User: The target is an L,D-TPase catalytic domain-containing protein from Bacteroidota.

Target sequence: MTVLRPGDTLIIPGPRQAAVLLEKMANTWLDLNIPAFELRIMEGDSLLHRIPVRVGKNEQEFLATAGHEVDLRTRTGEGIIYRVNRYPIFIDPVKGERFKFTKRDDRRSTLMPQIPWLEPVVDGKRYGQLIHPTTNPRTLGKAASNGCIGASEADAWRIYFYAPIGTKIKIRYDLSAINSAGDTLHYRDVYAPKKKKPKAKTSSSILPSASFSTQICQCDQYF

Starting minibinder: SKEEERELLIKLYDEQLAEFDEQEAELLKNSSGEDKEEIRRAFAEQIQEYSEEVLEGLEIIDRQ

This is the structural model for those sequences.
């Protein structure tokens, strides 16, 4: 069973099977390398899944929902998944009203995904960098969010099922890696320092989008 | 350590419950009486599920 929906048949594991599942979950962890745009689901040293992701922009921007400028980079650290939200409620930060639809990159309206999102705490801090689905898959492999870690809808379900509360997560910034063929991969330094921008230009161009007003963090609130 | 992680999870749990109460209060201000009951039920269910998940999370931490 991978998704709980109305009408699904549940299989309740026996005590021995539950203990084995808990041990496997205790060995499961998440490994995000920001410049690789890749989240790996690991069991011990074994790779289970390699997931392309979107990460936060290399920018500071005014977010109307925060009421001030925020650093939009996804933050590194080690910690756990401390919260899973199975029933996200989306609130327009300007109007304070609940909504169900958002716009995609092609300007078409779509339903807000009702796929669970996960919130890590890393190095004892809540940065609000949620792991959640995106309705804009063209942003996968880019530093394009307001800090959140975006995945395809299918991969968001996969992460949810592997990573209950308590699952360890490591968010790192390694500019090189070795692939399975033994080649050294080099990643672009996506958080390299930028030239200073005029603040008024950036601030005036940032308008609130439909998002969680009361659950808003430094993350992209659109999927 | 495991004990530090348990203490952090419990602290964050308490903080999140307070945030749920704030979120519920805000939504109730802008809703009809019929919608209010649905909102209350949704938050009660979310709080129950989160509490159960935190208990399971503490067991996962202990086994790591």
């Amino acid at each position: 069973m991978t998704v709980l929906r109305p009408g699904d048949t549940l299989i309740i594991p026996g005590p021995r099977q539950a203990a084995v599942l808990l041990e496997k979950m205790a060995n499961t962890w998440l490994d995000l390398n920001i410049p690789a745009f890749e989240l790996r689901i690991m069991e011990g040293d074994s790779l289970l899944h390699r997931i392309p992701v979107r990460v936060g922009k290399n920018e500071q921007e005014f977010l109307a929902t925060a009421g001030h400028e925020v650093d939009l980079r996804t933050r590194t650290g080690e910690g756990i998944i401390y919260r899973v939200n199975r029933y996200p409620i989306f609130i327009d930060p300007v109007k304070g009203e609940r909504f169900k639809f958002t716009k995609r990159d092609d300007r078409r309206s779509t339903l807000m995904p009702q796929i669970p999102w996960l919130e890590p705490v890393v190095d004892g801090k809540r940065y609000g960098q949620l792991i959640h689905p995106t309705t804009n898959p063209r942003t996968l492999g880019k530093a394009a969010s307001n800090g959140c870690i975006g995945a395809s809808e299918a991969d968001a379900w996969r992460i949810y099922f592997y990573a209950p509360i308590g699952t360890k997560i490591k968010i790192r910034y390694d500019l090189s890696a070795i692939n399975s063929a033994g080649d050294t991969l080099h990643y672009r330094d996506v958080y390299a320092p930028k030239k200073k921008k005029p603040k008024a230009k950036t601030s005036s161009s940032i308008l609130p989008s439909a998002s969680f007003s009361t659950q808003i963090c430094q993350c992209d609130q659109y999927f | 350590s495991k004990e530090e992680e348990r203490e952090l999870l419990i602290k964050l749990y308490d903080e999140q419950l307070a945030e749920f109460d704030e979120q519920e209060a805000e939504l109730l201000k802008n809703s009809s009486g019929e919608d209010k009951e649905e909102i209350r039920r949704a938050f009660a269910e979310q709080i129950q599920e989160y509490s159960e998940e935190v208990l399971e999370g503490l067991e996962i931490i202990d086994r790591q």

Reply: All structures and outcomes here are computed predictions, untested by experiment.

User: In the binder's first helix, Leu8 rests against the target's Val121. What does Leu8Asn do?

Reply: It ranks far lower than the starting design. Asn8 only grazes the target's Val121 and Gly124, and two other contacts disappear: binder Glu5 with target Lys168, and binder Ile60 with target Gly166. A polar amide probably covers valine poorly.

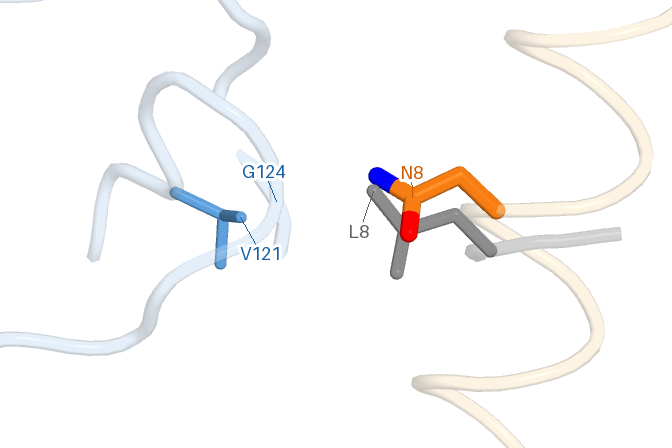
Leu8Asn near the target's Val121 and Gly124, with the old side chain gray, the new one orange and target residues blue. Dashes in these pictures mark polar contacts in a single prediction; a bond that most other predictions lack is treated as absent in the text.

User: Also in that helix, Leu9 lies on the target's Ile80, Tyr82 and Ile165, and Leu27 on its Ile91. How about Leu9Arg with Leu27Phe?

Reply: By the model, this variant is much less likely to bind, and it has no reliable placement. A charge in Leu9's hydrophobic patch is a plausible cause, though Phe27 could also contribute.

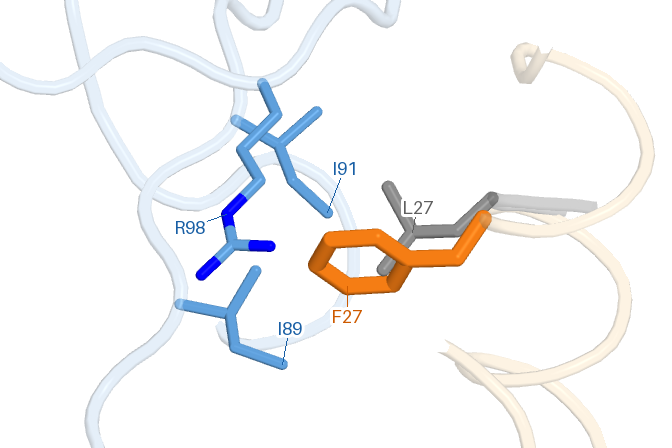
Leu27Phe, overlaid on the earlier pose, near the target's Ile89, Ile91 and Arg98.

User: Binder Glu5 forms a salt bridge with the target's Lys168. What about Glu5Leu?

Reply: The ranking hardly moves, so Glu5 stays. Leu5 leans on the target's Ile80, perhaps making up for the lost charge pair.

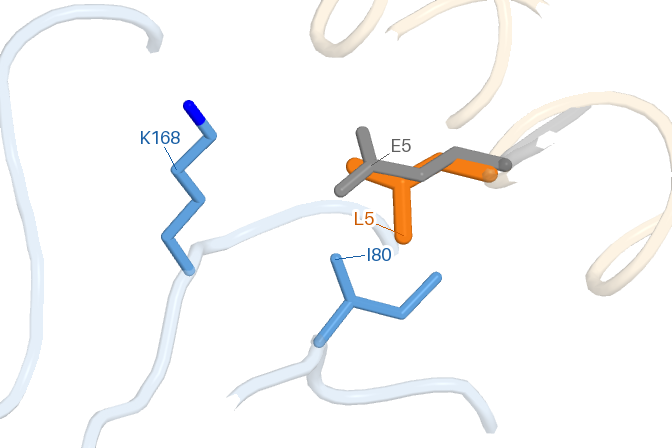
Glu5Leu with the target's Ile80 and Lys168.

User: In the second helix, Gly57 brushes the target's Ile165 and Gly166, while Arg63 lies against its Leu22. And Gly57Tyr with Arg63Glu?

Reply: That pair ranks far lower, and the model cannot settle on a pose. Tyrosine may be too bulky where the helix passes close to the target, but the charge reversal is not tested separately.

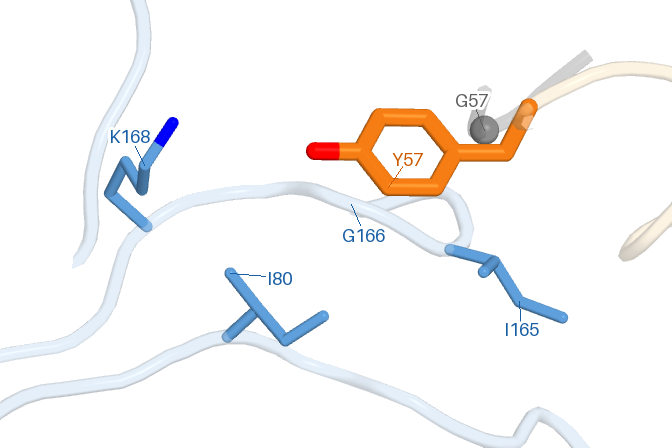
Gly57Tyr near the target's Ile80, Ile165, Gly166 and Lys168.

User: Binder Tyr50 hydrogen-bonds to the backbone of target Tyr82 and sits against Arg83 and Ile165. What happens with Tyr50Met?

Reply: Predicted binding becomes much less likely, with no dependable pose. Methionine lacks both the ring and the hydroxyl, which suggests that tyrosine's combination of packing and hydrogen bonding anchors this helix.

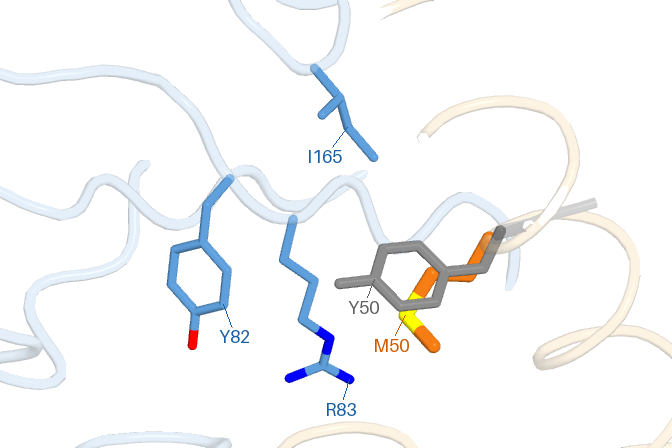
Tyr50Met with the target's Tyr82, Arg83 and Ile165.

User: Neither Ser31, in the binder's loop, nor Asp35, in its second helix, touches the target steadily. What do Ser31Ala and Asp35Asn do together?

Reply: The variant ranks higher and becomes the running best. Ala31 still has no steady contact, and Asn35 skims the target's Lys95, Gly96 and Glu97. Binder Glu49 loses its salt bridge to target Arg86, and binder Ile60 leaves target Met25. Removing a negative charge near Glu97 may help, though neither mutation can take sole credit.

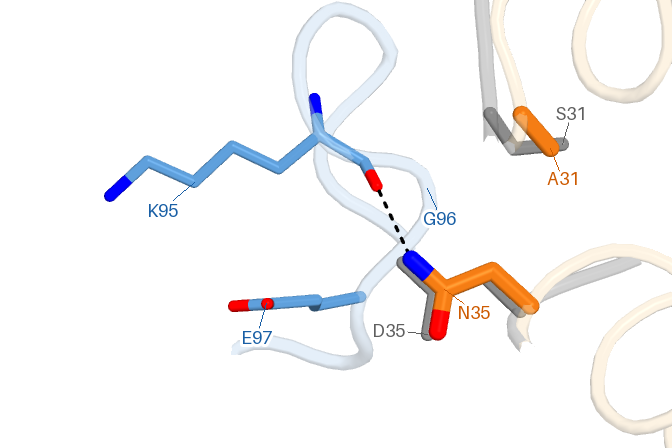
Asp35Asn and Ser31Ala, with the old binder overlaid on the new pose, and the target's Lys95, Gly96 and Glu97.

User: Binder Ile60 now touches the target's Ala26, Pro164 and Gly166, and Arg63 its Leu22. How does Ile60Val with Arg63Val fare?

Reply: It comes out about level, leaving the running best unchanged. Val60 keeps only Gly166, Val63 meets the target's Ala26, and binder Gln46 gains a hydrogen bond to the backbone of target Tyr87. This end of the helix seems to accept smaller hydrophobic residues.

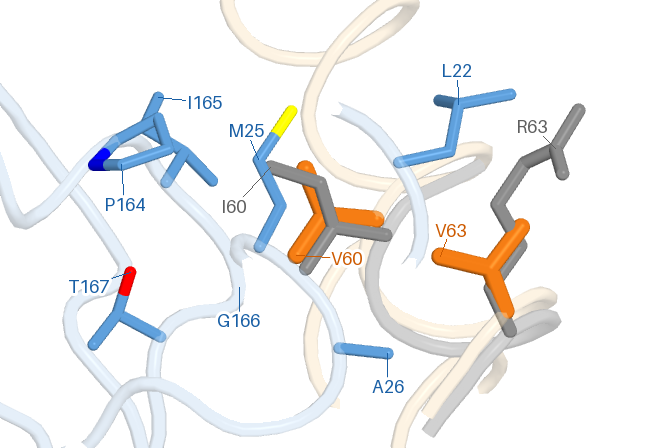
Ile60Val and Arg63Val near the target's Leu22, Ala26, Pro164 and Gly166.

User: Phe43, in the second helix, only just reaches the target's Ile91. What if Phe43Glu joins Arg63Lys, at the position facing target Leu22?

Reply: The model finds binding far less likely and gives no trustworthy pose. Those light contacts explain little. Lysine is a conservative replacement, so I suspect Glu43, which may disturb packing between the binder's helices.

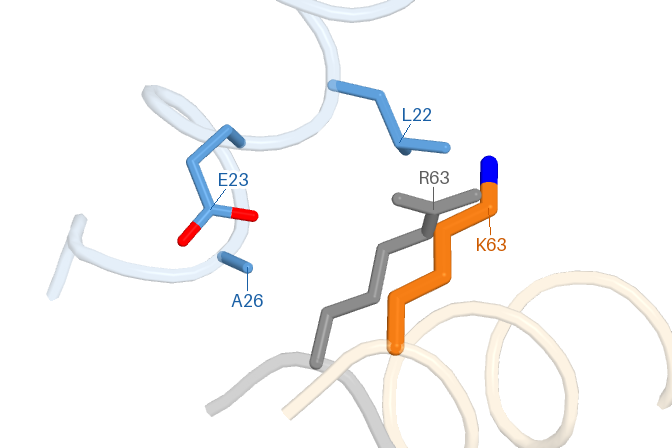
Arg63Lys, overlaid on the earlier pose, near the target's Leu22, Glu23 and Ala26.

User: In the first helix, Glu15 pairs with the target's Arg126, and Asn30 hydrogen-bonds to the backbone of its Pro93. What about Glu15Leu plus Asn30Gln?

Reply: The ranking drops steeply, and the binder's position is uncertain. Leucine cannot form the salt bridge, and the longer glutamine may misplace its amide; either could be responsible.

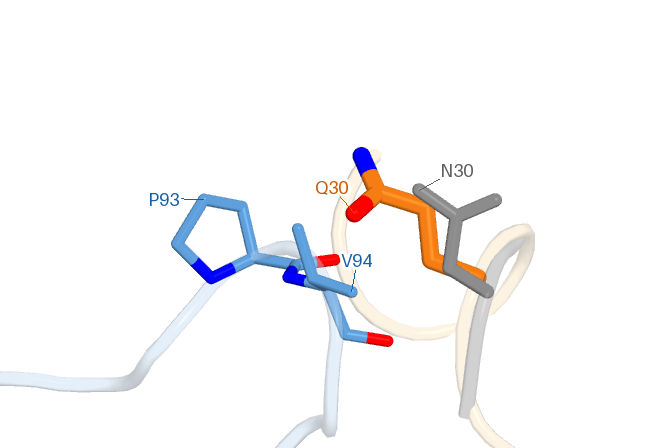
Asn30Gln, overlaid on the earlier pose, beside the target's Pro93 and Val94.

User: Glu53, in the second helix, rests on the target's Ile165. What does Glu53Gln do?

Reply: This variant ranks higher and takes over as the running best. Gln53 keeps Ile165, adds packing against the target's Val84 and hydrogen-bonds to its backbone. A neutral amide can donate a hydrogen bond and probably suits these hydrophobic neighbours better than a charge.

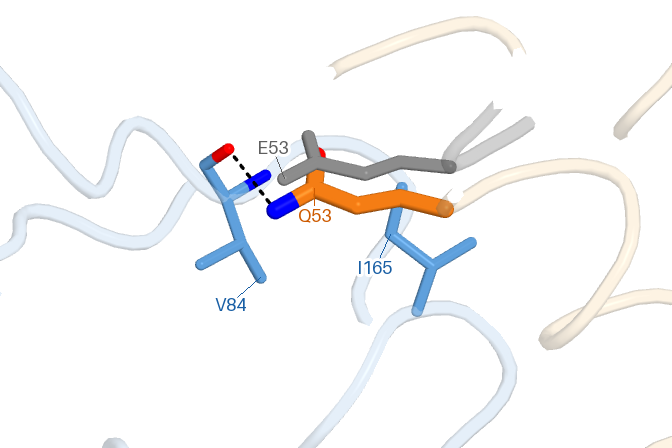
Glu53Gln with the target's Val84 and Ile165.

User: Glu26, in the first helix, has no lasting target contact. And Glu26Ala?

Reply: It ranks about the same and is not kept. The alanine also stays clear of the target, so this position probably contributes little.

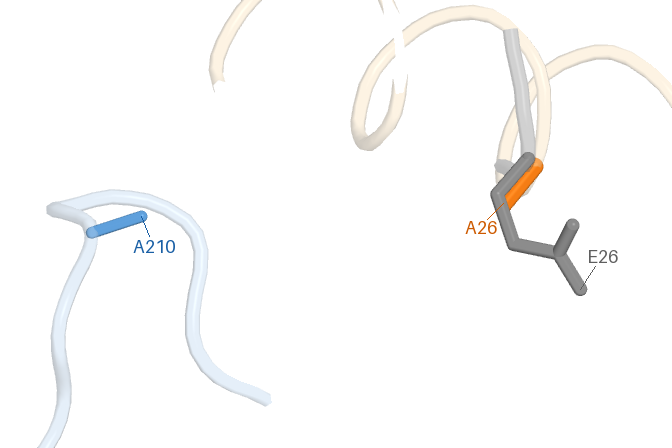
Glu26Ala near the target's Ala210.

User: Binder Glu38 packs and forms a salt bridge with target Arg98. The terminal Gln64 touches the target's Ala26 and Lys168 and hydrogen-bonds to its Gly166 backbone. How about Glu38Ala with Gln64Met?

Reply: By the model, they make binding much less likely. Ala38 has no steady contact, Met64 retains only Lys168, and binder Asn35 comes off target Glu97. Losing polar links at both ends of the helix probably explains it, in unknown shares.

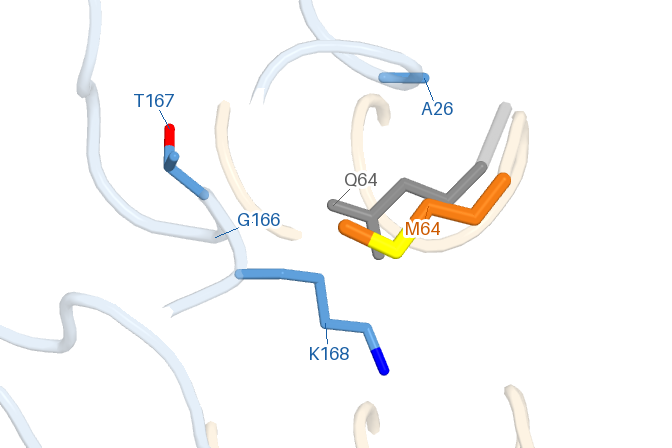
Gln64Met with the target's Ala26, Gly166, Thr167 and Lys168.

User: Binder Leu9 now sits on the target's Tyr82 and Ile165, and Phe20 on its Arg83. What comes of Leu9Trp with Phe20Tyr?

Reply: They rank far below the running best. Trp9 additionally reaches the target's Ile80 and Gly166, Tyr20 hydrogen-bonds to Arg83, and binder Gln16 to Tyr82. However, binder Tyr50, though now packed against Tyr82, loses its bond to that backbone and its contact with Ile165. The salt bridge from binder Glu5 to target Lys168 also goes. The large indole may crowd Tyr50, but Tyr20 cannot be ruled out.

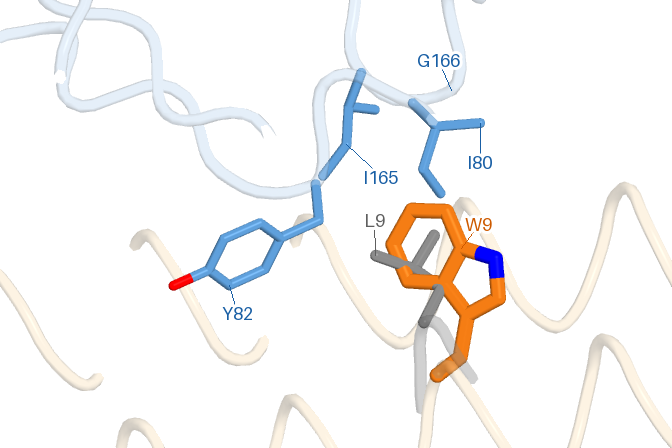
Leu9Trp with the target's Ile80, Tyr82, Ile165 and Gly166.

User: Binder Leu12 contacts the target's Tyr82, Val121 and Arg126. What about Leu12Val, together with Glu26Ala at that contact-free position?

Reply: There is no real change in rank, and neither is kept. Val12 holds Tyr82 and Arg126 but loses Val121, binder Ala26 stays free, and binder Asn35 leaves target Gly96. Since Glu26Ala alone is neutral, a shorter hydrophobic residue seems adequate at 12.

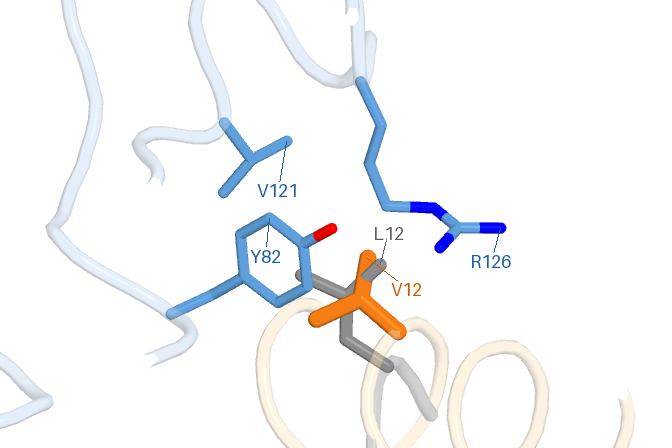
Leu12Val with the target's Tyr82, Val121 and Arg126.

User: Gln23, in the first helix, grazes the target's Thr214, and Arg63 still meets its Leu22. And Gln23Glu with Arg63Ala?

Reply: The variant is about as likely to bind, by the model, so the running best stands. Binder Glu23 touches target Phe212 and Ala63 keeps Leu22, while binder Gln16 loses a hydrogen bond to target Arg126. Position 63 apparently does not need its charge.

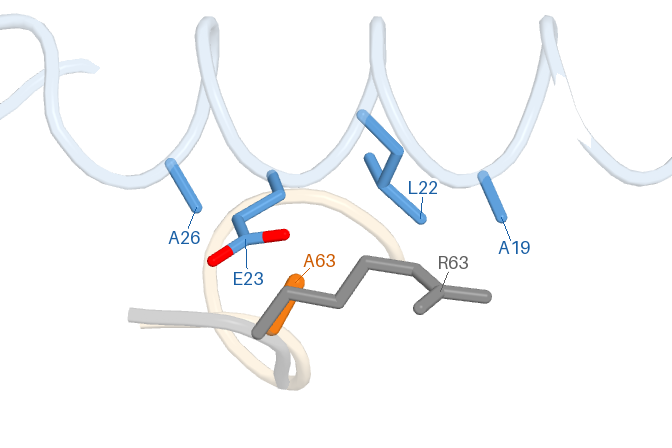
Arg63Ala near the target's Leu22, Glu23 and Ala26.

User: Glu19, in the first helix, makes a salt bridge with the target's Arg126. What does Glu19Trp do?

Reply: It ranks lower. Trp19 lies against the target's terminal Phe223, as now do binder Gln23, Leu27 and Phe43. Packing on a possibly mobile tail seems not to repay the lost salt bridge.

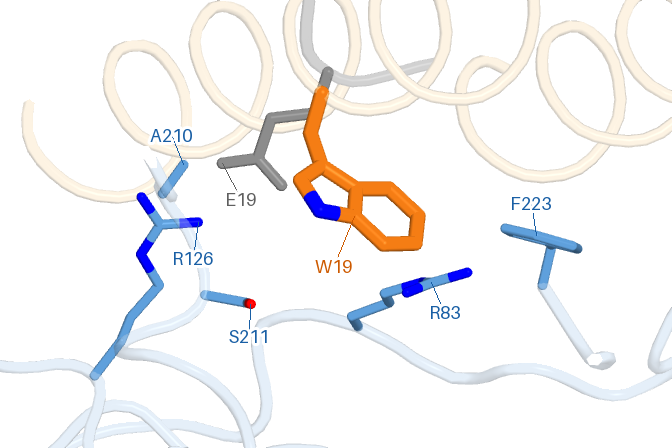
Glu19Trp near the target's Arg83, Arg126 and Phe223.

User: Which design is best overall?

Reply: The one carrying Ser31Ala, Asp35Asn and Glu53Gln. It ranks higher than the start and has a confidently predicted interface, where binder Asn35 hydrogen-bonds to the backbone of target Lys95.

Final sequence: SKEEERELLIKLYDEQLAEFDEQEAELLKNASGENKEEIRRAFAEQIQEYSEQVLEGLEIIDRQ

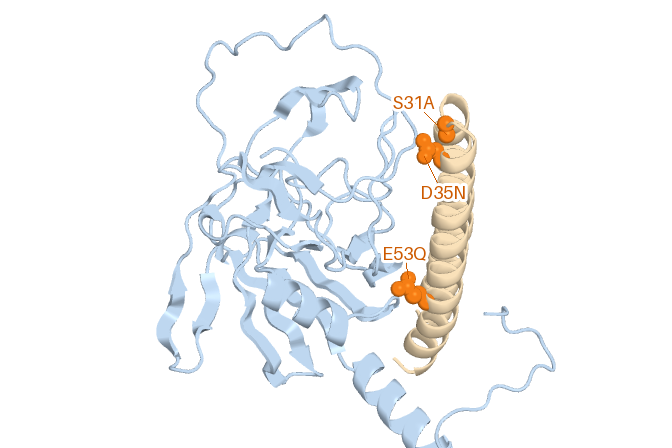
The final complex, with the target pale blue, the binder pale orange and side chains that differ from the start as orange spheres.

User: What does this target want from a binder?

Reply: The predictions favor hydrophobic leucine at binder position 8 against target Val121, tyrosine at 50 bonded to the target's Tyr82 backbone, neutral glutamine at 53 beside target Val84, and glutamate at 19 facing target Arg126. Single mutations support each of these.

Paired mutations suggest, less firmly, a medium-sized hydrophobic residue at binder position 9, alanine at 31 with asparagine at 35, and keeping binder Glu15, Asn30, Glu38, Phe43, Gly57 and Gln64. Binder positions 5, 12, 23, 26, 60 and 63 tolerate some change.

The predictions argue against polar or charged residues on the hydrophobic patch, bulk at binder positions 9 and 57, and giving up backbone hydrogen bonds or the Arg126 salt bridges for extra packing.